Q: A tryptophan sits on a strand in this site on a DUF7684 domain-containing protein from Pseudomonadota.

The target sequence is: MRYAHICLLNVFMKIEYLNIKPNAENLSVLSSEPFRAIVVVEEPVSPEWRHNLSRSLVKAGCLYMMAWGIEASSWDDSVDHANLEAFSYGDIPKEKCVMTTWHDNEPLEAVFTYSKRLAHHPVLDLEKTVIVHIASTSKESDYLSMYIDI

The starting nanobody is: QVQLVESGGSLVQPGGSLRLSCAASGRISSSNAMGWFRQAPGKEREFVAAIRGFGRITNYADSAKGRFTLSRDNTKNTVYLQMNSLKPDDTAVYYCAASNSHSVPNWDEFYDYWGQGTQVTVSS

Predicted complex (target, then binder):
Amino acid sequence: MRYAHICLLNVFMKIEYLNIKPNAENLSVLSSEPFRAIVVVEEPVSPEWRHNLSRSLVKAGCLYMMAWGIEASSWDDSVDHANLEAFSYGDIPKEKCVMTTWHDNEPLEAVFTYSKRLAHHPVLDLEKTVIVHIASTSKESDYLSMYIDI
Amino acid sequence: QVQLVESGGSLVQPGGSLRLSCAASGRISSSNAMGWFRQAPGKEREFVAAIRGFGRITNYADSAKGRFTLSRDNTKNTVYLQMNSLKPDDTAVYYCAASNSHSVPNWDEFYDYWGQGTQVTVSS
């Protein structure tokens, strides 16, 4: 009976999970292709650390960021700002424009649904999604299963 | 479904003022990005102004800066474009647009919903 096929579904959908401890040193987000980021914030962080991670996400090729959790609207603002900053607050080429949302008063499952159904980039097909989980404790299996089952 | 209903387009003399309104319904709320684009005869549609972040952030095209003011009434889910010092070059159909996203660039491809447009004519 058992079924442990989460990895197979992730390969077709290209869903990844990254746990980052709040205020962790040596942030490094790397991707060989453009991606969606679902930033799940379970613990508060300093504004400076939030800005640094936002810059890393944009530099790594994030083109759609959905924020959920603590200070979600501030994460939305930080990524929007990081995108503008990367182009010296001038014109941003269409293929480098980052779209953002923040989600209050709704369950994380609704954000995962939004990611699958509405988080489209008009210029590039985003085949990869990364759950960026900001918490002291990993929830990789739970979050990957939730994303796949939606 | 989402509906965007523009109003306020009219004929005015150069130097005059107009106020355009766009009422949004459906899943578009005060947190969604909304904006105005315009299309003059024989020209491509161009960005005019956008507002997001519950009215905290507004962006203007160079042609609109200093003359146009975009505002939002979050209780009515309505955005307003106050246009002052109008010029013949401002003659166009003005379109309201909205995005499922809360922060979007000023390119029309990034807006998901569009109104039918309202005509602004500045006679010279």

How do they meet?

A: All structures and outcomes here are computed predictions, not assay measurements. Numbering runs sequentially along each chain, without an antibody scheme. That tryptophan, target W102, lies against binder S31, F54 and H102. The binder's CDR2 loop forms salt bridges with target D77 and D80 on a helix, while CDR3 pairs with the backbone of target T100 and reaches nearby loops.

Q: What does H102F do in CDR3?

A: It is predicted to impair binding severely. Binder H102 hydrogen-bonds to the backbone of target T100 and W102, and the variant has no reliable placement. Phenylalanine lacks histidine's polar ring nitrogens, which may matter here.

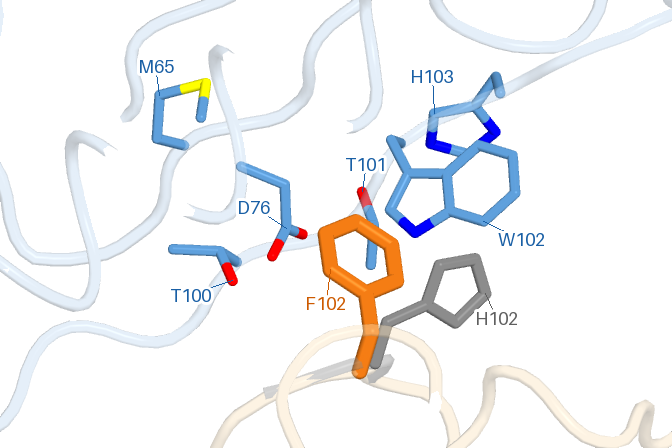
H102F is overlaid on the earlier pose, with the old side chain gray, the new one orange, and target residues including T100, T101 and W102 blue. Only one of the repeated predictions is pictured each time, with dashes for its possible hydrogen bonds; the text follows the consensus of the predictions, so the two can differ.

Q: What about R52K in CDR2 with N100L in CDR3?

A: Together they are predicted to improve binding greatly, and both enter the working design. Where binder R52 pairs with target D80, K52 also reaches D76 and D77, suggesting a good fit to this acidic cluster. Binder L100 loses N100's backbone hydrogen bond to target Y114 and has no steady partner. Neither mutation can be credited alone.

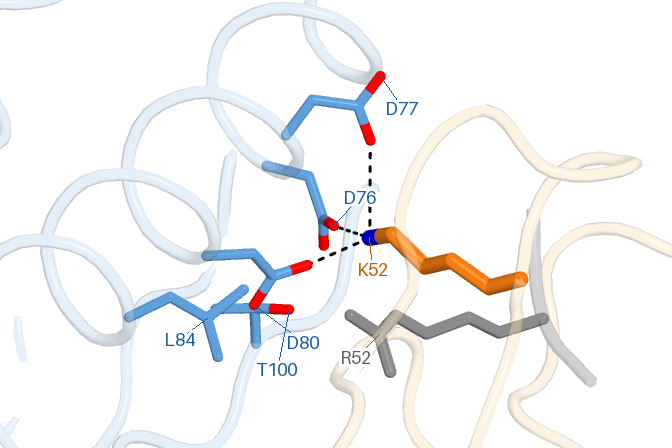
R52K is shown with target D76, D77 and D80.

Q: And N59L in CDR2 with E109M in CDR3?

A: The prediction is sharply impaired binding. Binder position 59 still rests against target L84. Binder M109 touches target K94, P122 and V123 but cannot keep glutamate's salt bridge to K94, and backbone hydrogen bonds to target T100 also go. Either loss could contribute.

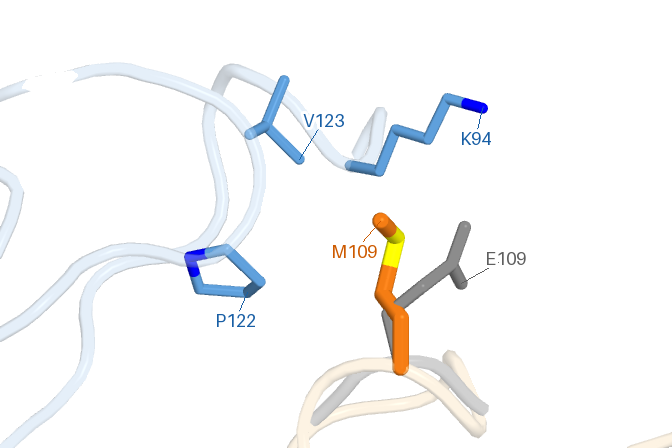
E109M appears with target K94, P122 and V123.

Q: How does N59T fare with W107F in CDR3?

A: This pair is predicted to impair binding. Binder T59 lets go of target L84. Binder F107 stays against target K94 and adds C97 but, lacking tryptophan's ring NH, drops the hydrogen bond to the target I92 backbone. The pose shifts, and binder K52 loses its salt bridges.

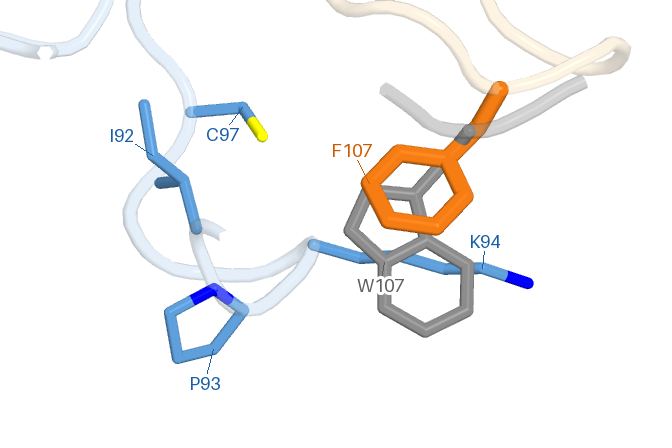
W107F is drawn with target I92, K94 and C97.

Q: What happens with V104I in CDR3?

A: Binding is predicted to be heavily impaired. Valine only grazes target L84, and isoleucine grazes D80 and L84, which explains little. Elsewhere, binder R56, I57 and F110 lose some packing, so the added bulk may act indirectly.

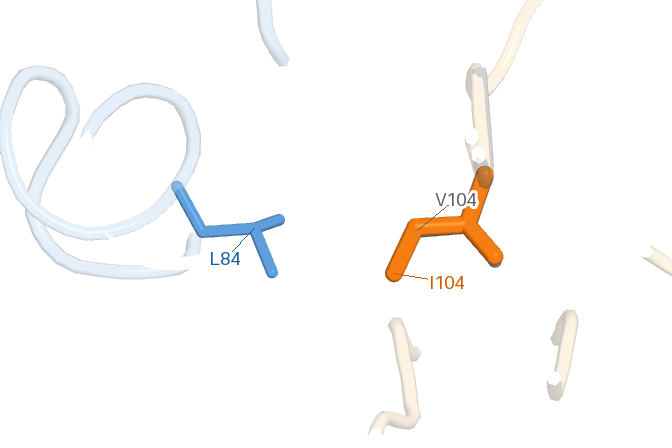
V104I is shown beside target L84.

Q: And H102V with F110P, both in CDR3?

A: They are predicted to impair binding greatly, leaving no dependable pose. Valine removes the histidine ring from the target strand, while proline removes the aromatic ring nestled among target C97, M99, H121, P122 and V123. Their effects cannot be separated.

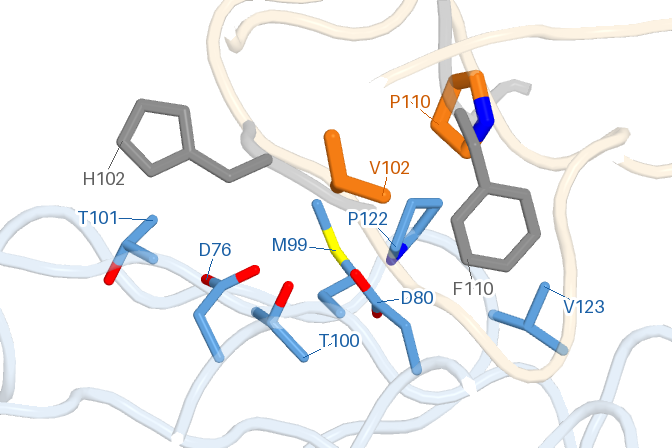
H102V and F110P are overlaid on the earlier pose near target M99, T100, P122 and V123.

Q: What of I57L in CDR2 with E109Y?

A: A large impairment of binding is predicted. In the working design, binder I57 lies along target D77, D80 and H81, and binder E109 pairs with target K94. Losing that charge may matter, but the variant's placement is too uncertain to tell.

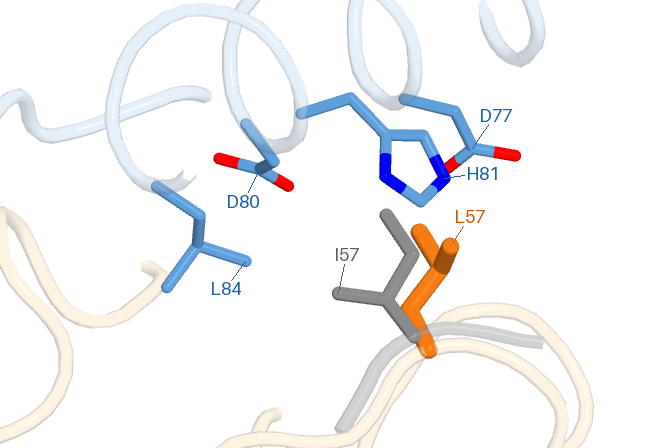
I57L is overlaid on the earlier pose near target D77, D80 and H81.

Q: How about V104S with E109R?

A: This variant is predicted to impair binding markedly. The nanobody docks differently, with its residue 104 brushing target T100 instead of L84. Binder R109 leaves target K94 for a salt bridge with D91 and contacts with L84, Y89 and G90. Repulsion from the lysine may encourage the move.

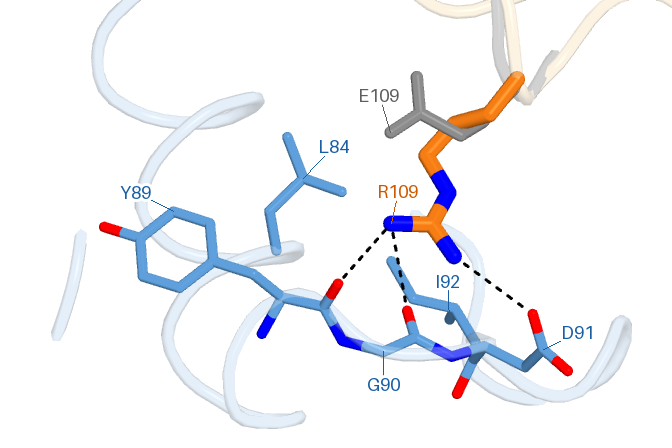
E109R appears with target L84, Y89, G90 and D91, the old binder overlaid on the new pose.

Q: What does I57R do?

A: It is predicted to improve binding and joins the working design. Isoleucine offers the acidic helix only a nonpolar surface, whereas arginine forms a salt bridge with target D80 and leans on L84. Matching the charge probably helps. Binder F54 also regains contact with target W102, lost with R52K and N100L.

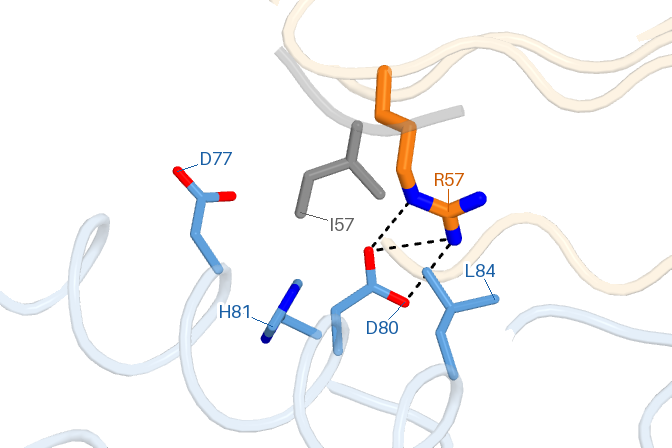
I57R is shown with target D77, D80, H81 and L84.

Q: And F54M in CDR2 with S103G in CDR3?

A: Predicted binding is strongly impaired. Methionine only skims target W102, where phenylalanine offers aromatic packing. Binder S103 hydrogen-bonds to target V98 and T100, but glycine has just a backbone link to T100. The salt bridge from binder R56 to target D77 also disappears.

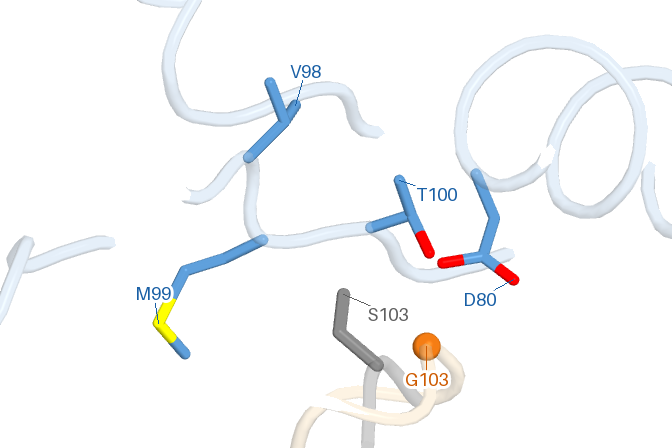
S103G is drawn with target V98, M99 and T100.

Q: What about S101A with P105N in CDR3?

A: These mutations are predicted to improve binding, and both are carried forward. Their own contacts do not explain why: binder position 101 still meets target M99, and position 105 still hardly reaches target C97. Binder S103, however, trades hydrogen bonds to target V98 and T100 for backbone pairing and packing with T100, so the loop may sit better.

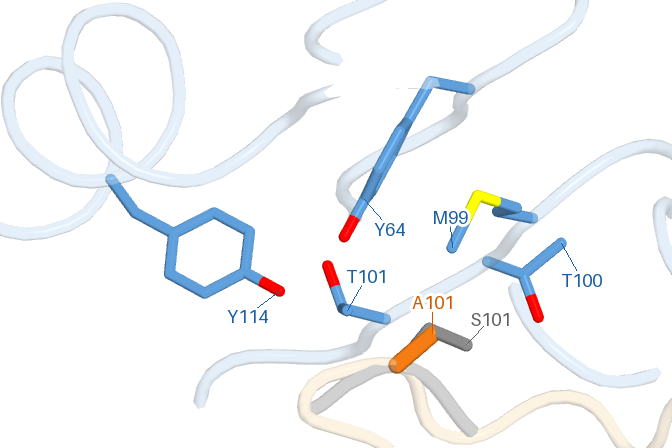
S101A appears with target Y64, M99 and Y114.

Q: How do S103G and N105G fare?

A: They are predicted to impair binding substantially. Binder G103 loses serine's hold on target T100, while position 105 stays marginal. Binder R57, W107 and F110 shed contacts too, perhaps because the glycines loosen the loop.

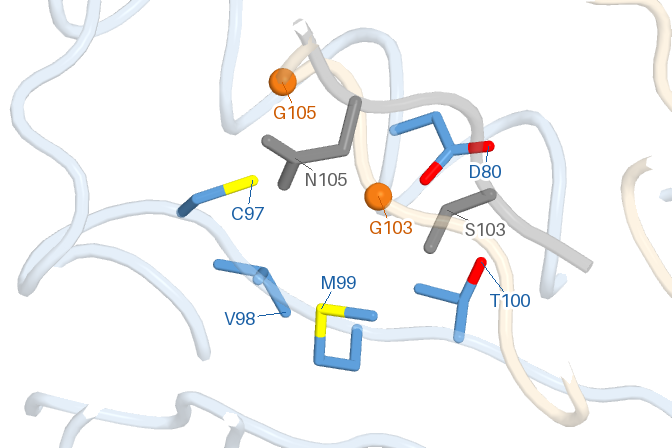
S103G and N105G are shown with target C97, V98, M99 and T100.

Q: And F54L with L100F?

A: Severely impaired binding is predicted. Binder L54 keeps contact with target W102. In the working design, binder L100 now rests against target L118 and makes a backbone hydrogen bond to Y114, whereas F100 only brushes target T101 and Y114.

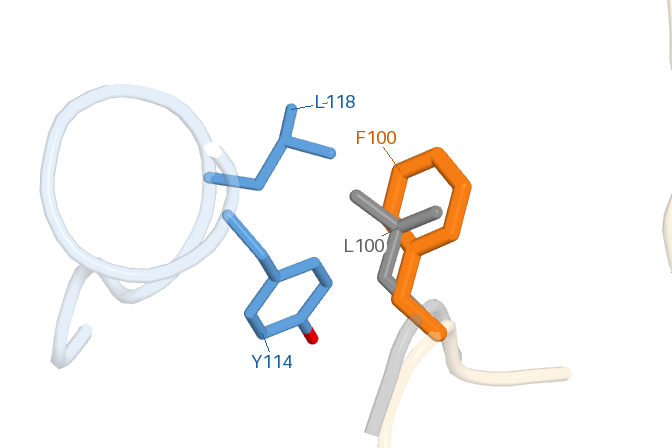
L100F, from the paired variant, is drawn with target Y114 and L118.

Q: What does L100F do alone?

A: By itself it is predicted to impair binding greatly. The ring contacts target Y114 and L118, but the hydrogen bond to Y114 goes, and binder S103 loses its backbone pairing with target T100. The larger side chain may displace the loop.

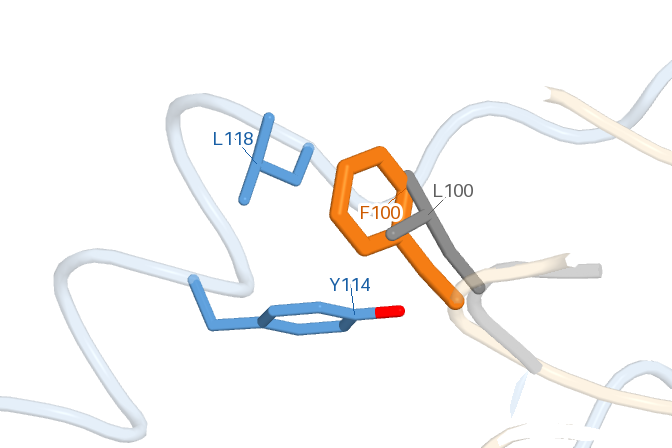
L100F is shown with target Y114 and L118.

Q: What about L100R with F110Y?

A: The combination is predicted to impair binding sharply. Binder R100 exchanges leucine's contacts for a hydrogen bond to the target L118 backbone. Binder Y110 gains one to the target K94 backbone but leaves M99 and V123. These polar bonds may not repay the lost nonpolar packing.

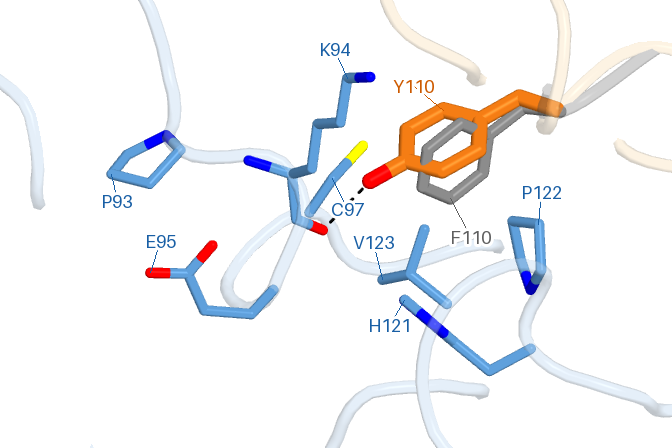
F110Y appears with target K94, C97, P122 and V123.

Q: Which design comes out best?

A: The one carrying R52K, I57R, N100L, S101A and P105N, which together are predicted to improve binding greatly over the start, with a confidently modelled interface.

Its sequence is: QVQLVESGGSLVQPGGSLRLSCAASGRISSSNAMGWFRQAPGKEREFVAAIKGFGRRTNYADSAKGRFTLSRDNTKNTVYLQMNSLKPDDTAVYYCAASLAHSVNNWDEFYDYWGQGTQVTVSS

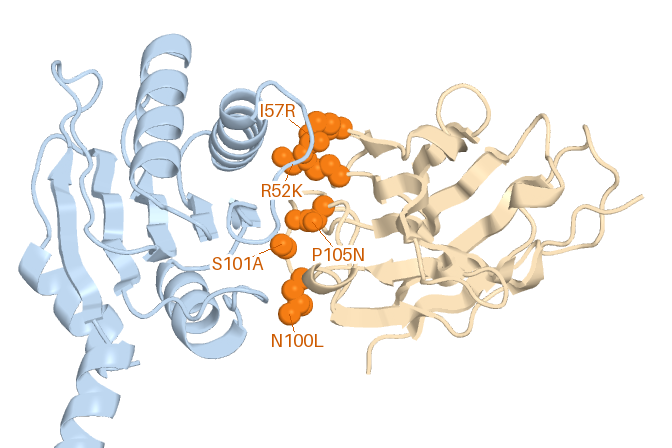
The final complex shows the target in pale blue and the binder in pale orange, with side chains that differ from the start as orange spheres.

Q: So what does this target want from a binder?

A: The predictions favor positive side chains at binder 52, 56 and 57, facing target D76, D77 and D80, and a negative one at binder 109, facing target K94. They favor binder H102 and S103 paired with the strand at target T100. Aromatic rings supply much of the packing: binder F54 against target W102, binder W107 against target K94, and binder F110 in the patch around target M99 and P122.

They disfavor phenylalanine at binder 100 or 102 and isoleucine at 104, where leucine, histidine and valine respectively do better. Glycine at binder 103, loss of the charge at 109 and replacement of those aromatics also look unfavorable, though that evidence comes only from paired mutations.